Student: What is the target, and where does the binder sit?

Tutor: It is a Holliday junction resolvase, an enzyme that cuts four-way DNA junctions, though our sequence may be just one domain. The binder is a nanobody, placed against a mostly helical surface and the loops beside it.

Student: Here is the target sequence: MNTLEFKLNLRPQAHQSFKIGRGGIKYKPKKIVDYQNYLRTLVGEQLPNNFVIIPAGTPIIVEYIEYSYAYLKSTPKKRRVPNMPKVTKPDLQDNLNKAFFDALEGLLYEQDQNIVEIKNMSKFYSDSDYIKVKFVY

And here is the starting nanobody: QVQLQESGGGLVQAGGSLRLSCAASGNTSGLRFMGWYRQAPGKEREFVAAIRDNGLIIYADSVKGRFTISRDNAKNTVYLQMNSLKPEDTAVYYCASIARGYWGQGTQVTVSS

How do they meet?

Tutor: Every structure and binding effect we discuss is computed, not measured. Numbering runs sequentially along each chain, without an antibody scheme. The target offers Asn37, Arg40, Thr41, Gly44 and Glu45 on a helix, and Leu47, Asn49 and Leu107 in loops. The nanobody meets them with Arg32 and Phe33 in CDR1, Arg52, Asn54, Leu56 and Ile58 in CDR2, Ile98 and Ala99 in CDR3, and the framework's Phe47. Each mutant is compared with the parent, the best design so far. All substitutions are in the nanobody.

Student: What happens with N54K and L56V together?

Tutor: Predicted affinity falls sharply, and the parent stays. In it, Asn54 hydrogen-bonds to the backbone of target Asn49, while Leu56 rests against target Gly44 and Leu107. The mutant has no reliable docked structure. Lysine is longer and charged, and valine is shorter, but this pair cannot tell us which matters.

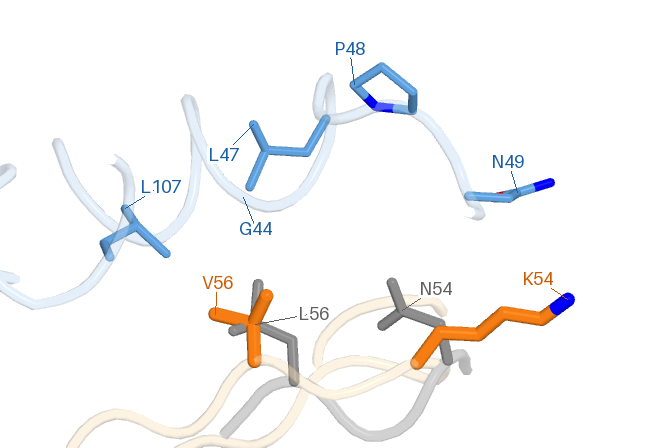
N54K and L56V near target Gly44, Asn49 and Leu107, with old side chains gray, new ones orange and target residues blue. In every panel, a dashed line is a polar contact in that particular model; the text goes by what most predictions agree on, which may be fewer bonds.

Student: And L56N with I58L?

Tutor: That pair is expected to reduce affinity greatly, so it is dropped. The parent's Ile58 lies against target Arg40 and Thr41, extending the nonpolar contact made by Leu56. One substitution adds polarity and the other changes shape; together they leave the binding mode uncertain.

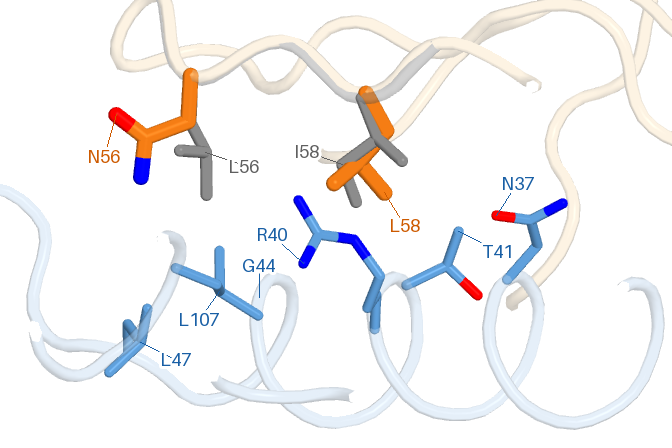
L56N and I58L, overlaid on the parent's pose, near target Arg40, Thr41, Gly44 and Leu107.

Student: What about I98N, in CDR3?

Tutor: Predicted affinity rises, and this mutant becomes the parent. Ile98 leans on target Thr41, whereas Asn98 has no consistent partner. The contacts do not explain the gain.

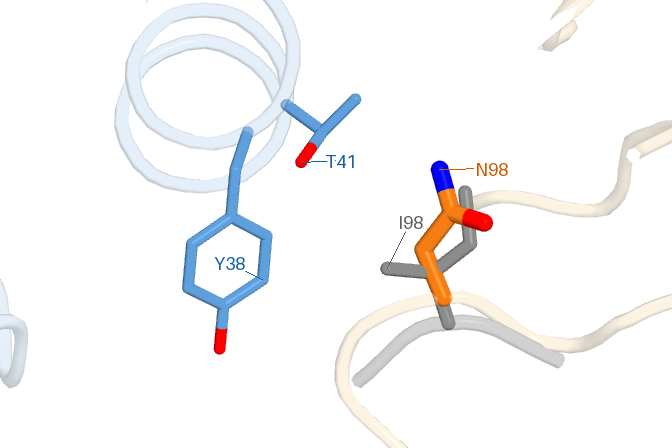
I98N beside target Tyr38 and Thr41.

Student: Suppose we then make N98S.

Tutor: It is expected to reduce affinity, so Asn98 stays. The smaller serine only grazes target Tyr38 and Thr41, and asparagine has no steady contact to lose. Why one polar residue fares better than the other is unclear.

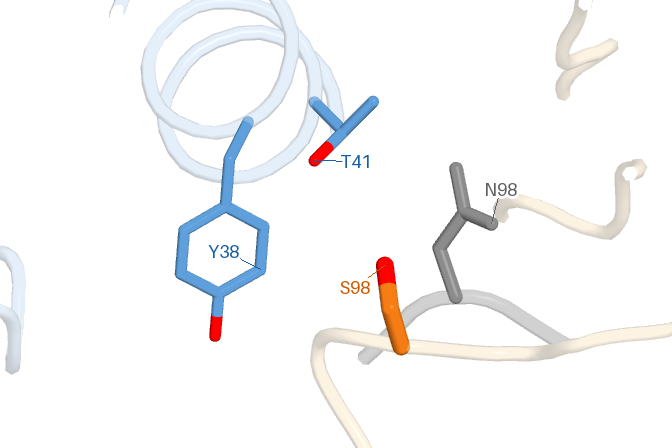
N98S with target Tyr38 and Thr41.

Student: How does I58L do alone?

Tutor: It is expected to enhance affinity and is carried forward. Like isoleucine, leucine packs against target Arg40 and Thr41. It branches farther from the backbone, which may let the same nonpolar bulk fit better against threonine's methyl group and arginine's hydrocarbon stem.

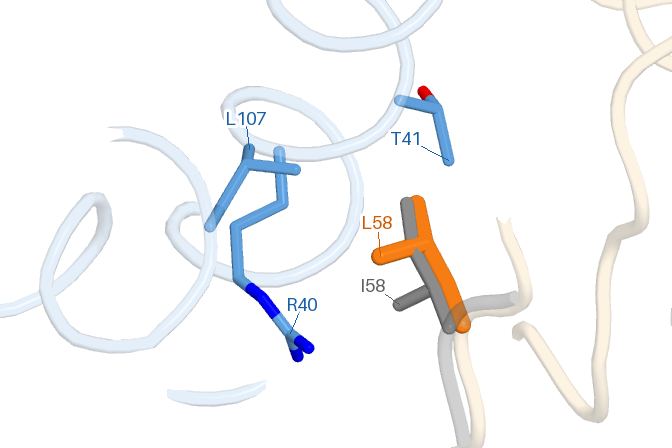
I58L facing target Arg40, Thr41 and Leu107.

Student: And L56V alone?

Tutor: Predicted affinity drops steeply, so we keep Leu56. Target Gly44 has no side chain, leaving room for leucine to lie close to the helix and also touch target Leu107. Valine is probably too short to do both, though the mutant gives no dependable pose to inspect.

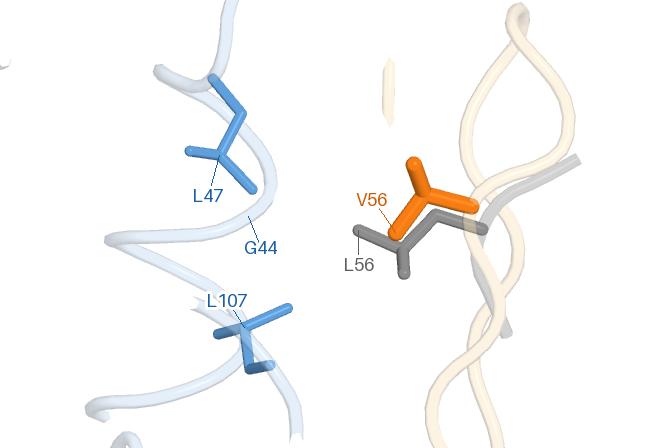
L56V near target Gly44, Leu47 and Leu107.

Student: What does L56N do by itself?

Tutor: A large fall in affinity is predicted, and the parent is unchanged. Asparagine roughly resembles leucine in shape, but its amide would face a largely nonpolar patch at target Gly44 and Leu107. No convincing complex emerges, suggesting that this spot needs hydrophobicity as well as reach.

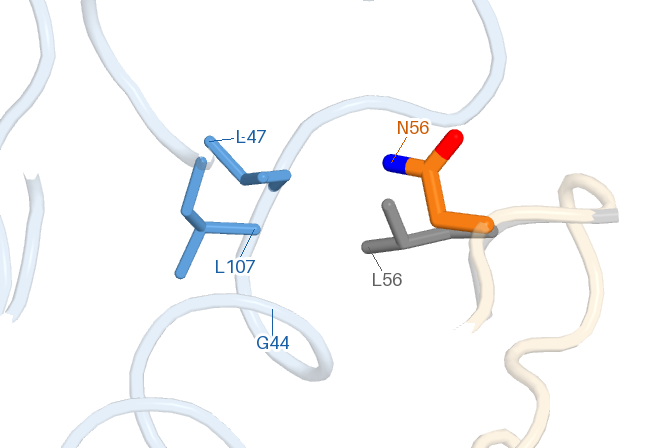
L56N, superimposed on the parent's pose, with target Gly44, Leu47 and Leu107.

Student: What about L58T?

Tutor: Predicted affinity falls a long way, and Leu58 remains. The model cannot place this mutant with confidence. Threonine is shorter and carries a hydroxyl, so it presumably covers target Arg40 and Thr41 less well than either leucine or isoleucine.

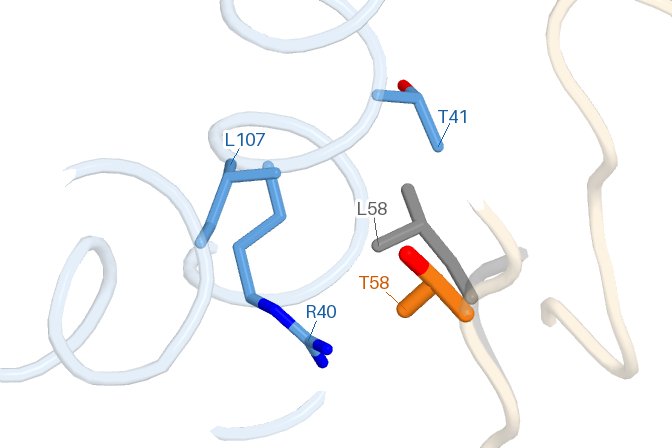
L58T, placed on the parent's pose, beside target Arg40, Thr41 and Leu107.

Student: In CDR1, what is the effect of R32F?

Tutor: It is expected to reduce affinity severely and is discarded. Arg32 lies along target Glu45 and hydrogen-bonds to its backbone. Phenylalanine supplies bulk, but its ring has neither a hydrogen-bond donor nor a positive charge to suit that acidic neighbor. This may be why no clear binding mode survives.

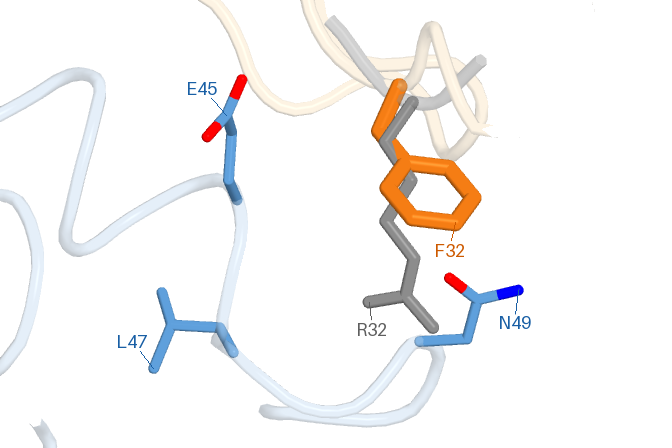
R32F near target Glu45, Leu47 and Asn49.

Student: And F33Y combined with R52V?

Tutor: Predicted affinity plunges, so neither is kept. The parent's Phe33 covers target Thr41, Gly44 and Glu45. Its Arg52 hydrogen-bonds to target Asn49 and to the backbone of target Gly44 and Leu47, where the helix ends. Valine's side chain cannot make those bonds, and tyrosine's hydroxyl might crowd the helix. With both changed and no trustworthy pose, we cannot assign the blame.

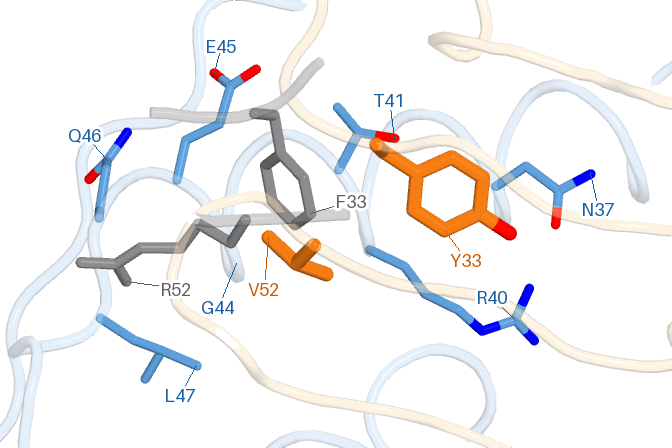
F33Y and R52V along target Thr41, Gly44, Glu45 and Leu47.

Student: Back at position 98, how does N98D fare?

Tutor: Predicted affinity falls, and the parent stands. Asn98 just brushes target Glu45 here. Aspartate is almost the same shape but brings a negative charge near that glutamate, so repulsion is a likely cause.

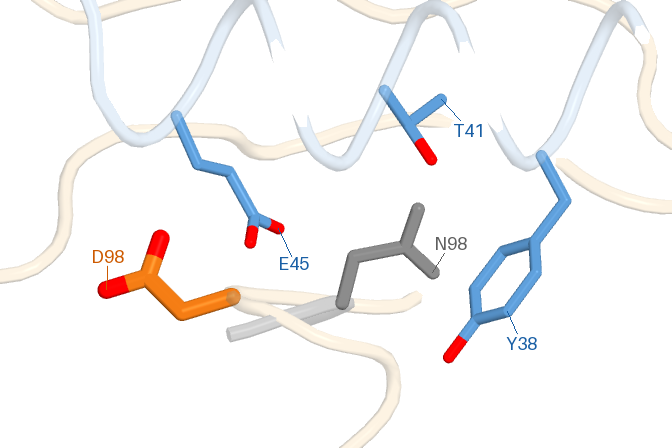
N98D with target Tyr38, Thr41 and Glu45.

Student: What happens with F33L?

Tutor: Predicted affinity rises, giving us a new parent. Leu33 gives up phenylalanine's contact with target Gly44 but still packs on Thr41 and Glu45, and its backbone hydrogen-bonds to that glutamate. The nanobody's Leu58 also gains contact with target Leu107. Perhaps the smaller hydrophobic side chain lets the surfaces settle together more snugly.

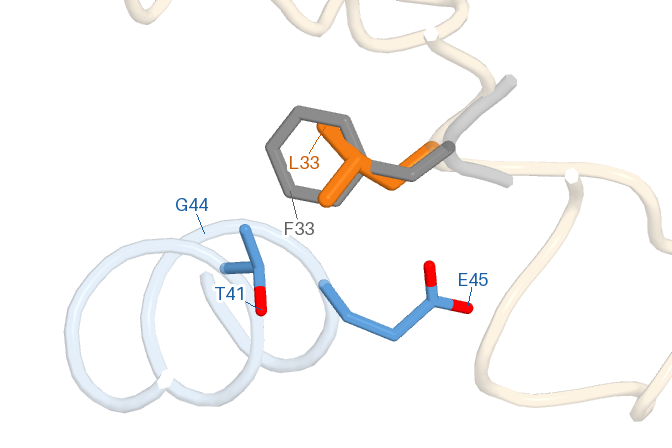
F33L against target Thr41, Gly44 and Glu45.

Student: And D53N, in CDR2?

Tutor: This substitution is expected to reduce affinity, so Asp53 stays. Either residue only skims target Asn49; the differences lie elsewhere. The nanobody's Arg52 gains packing on target Leu47 but loses a hydrogen bond to the Glu45 backbone, and its Leu58 parts from target Leu107. Aspartate may help hold CDR2 in position.

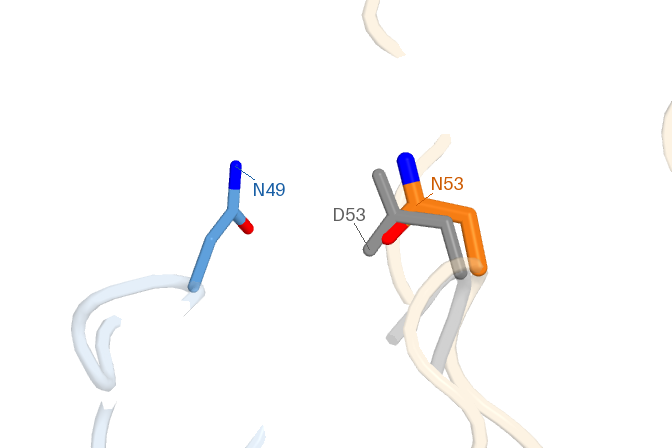
D53N next to target Asn49.

Student: How about L56R?

Tutor: Predicted affinity falls drastically, and we retain leucine. The mutant finds no settled position on the target. Arginine has ample length, but its charged tip seems ill suited to leucine's place against target Gly44 and Leu107. Together with valine and asparagine, it points to a need for both reach and nonpolar character.

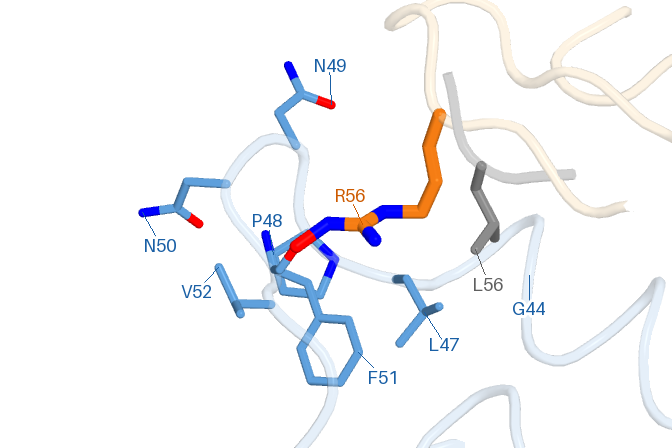
L56R near target Gly44, Leu47, Pro48 and Asn49.

Student: What do L33Q and N54D do together?

Tutor: They are expected to reduce affinity markedly, and both are set aside. Glutamine puts a polar group where Leu33 packs on target Thr41 and Glu45. Aspartate removes the amide donor that Asn54 may use to bond to the target's Asn49 backbone. Either could matter, and the docking is too uncertain to say more.

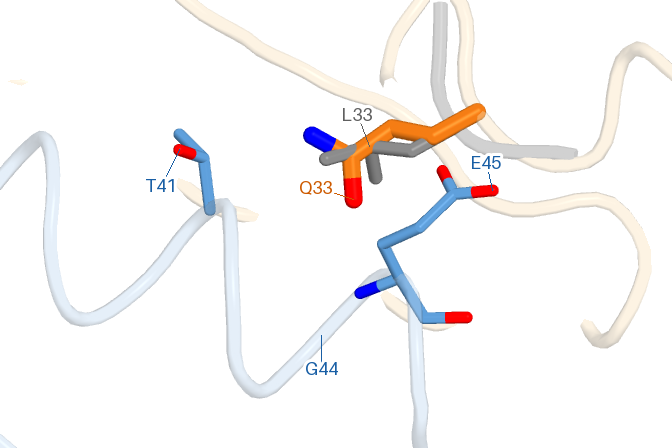
L33Q, mapped onto the parent's pose, with target Thr41, Gly44 and Glu45.

Student: What about L58G?

Tutor: Predicted affinity drops heavily, so the parent holds. Leu58 now spans target Arg40, Thr41 and Leu107. Glycine removes the whole side chain and may loosen the backbone, and no credible pose results. As with threonine, lost nonpolar bulk is a plausible reason.

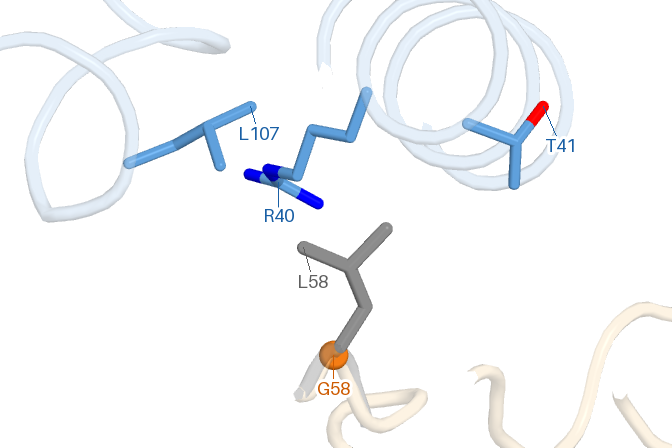
L58G, set on the parent's pose, near target Arg40, Thr41 and Leu107.

Student: And L31I with N98W?

Tutor: The pair is expected to enhance affinity, and both are kept. Position 31 in CDR1 has no steady target contact before or after. Asn98 only grazes target Tyr38 in this parent, whereas Trp98 packs against target Thr41 and Glu45 and hydrogen-bonds to Thr41. The nanobody's Ala99 loses its contact with that glutamate. Tryptophan's broad ring and hydrogen-bond donor offer a plausible explanation, but neither substitution is tested alone.

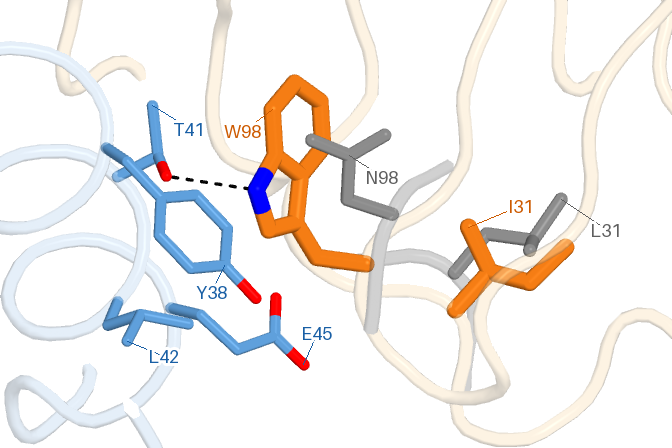
L31I and N98W, with target Tyr38, Thr41, Leu42 and Glu45.

Student: Which design is best overall?

Tutor: That last mutant, which differs from the start by L31I, F33L, I58L and I98W. Its predicted affinity is far higher, and its interface is modelled with confidence. Its sequence is: QVQLQESGGGLVQAGGSLRLSCAASGNTSGIRLMGWYRQAPGKEREFVAAIRDNGLILYADSVKGRFTISRDNAKNTVYLQMNSLKPEDTAVYYCASWARGYWGQGTQVTVSS

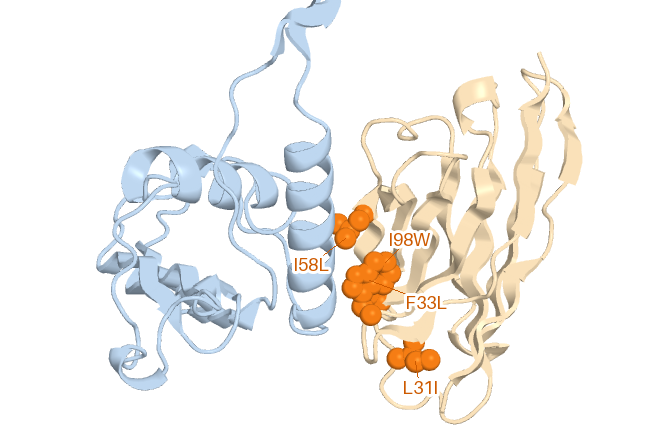
The whole final complex, with the target pale blue, the nanobody pale orange and side chains that differ from the start as orange spheres.

Student: So what does this target want from a binder?

Tutor: The predictions favor nonpolar packing along the helix, with hydrogen bonds at its end. On the nanobody, that means leucine at 56 and 58 to cover target Arg40, Thr41, Gly44 and Leu107, and leucine over phenylalanine at 33. Arg32, Arg52 and Asn54 bond to the target backbone around Glu45 and the following loop, although of these only Arg32 is changed alone. Asp53 seems to support them indirectly. Tryptophan at 98, alongside Ile31, suits target Thr41 and Glu45. The framework's Phe47 also packs on the helix, while its Glu44 and Glu46 sit near the like-charged target Asp34; all remain untested.

The predictions argue against short, polar or charged residues at 56, small ones at 58, phenylalanine at 32, and serine or a negative charge at 98.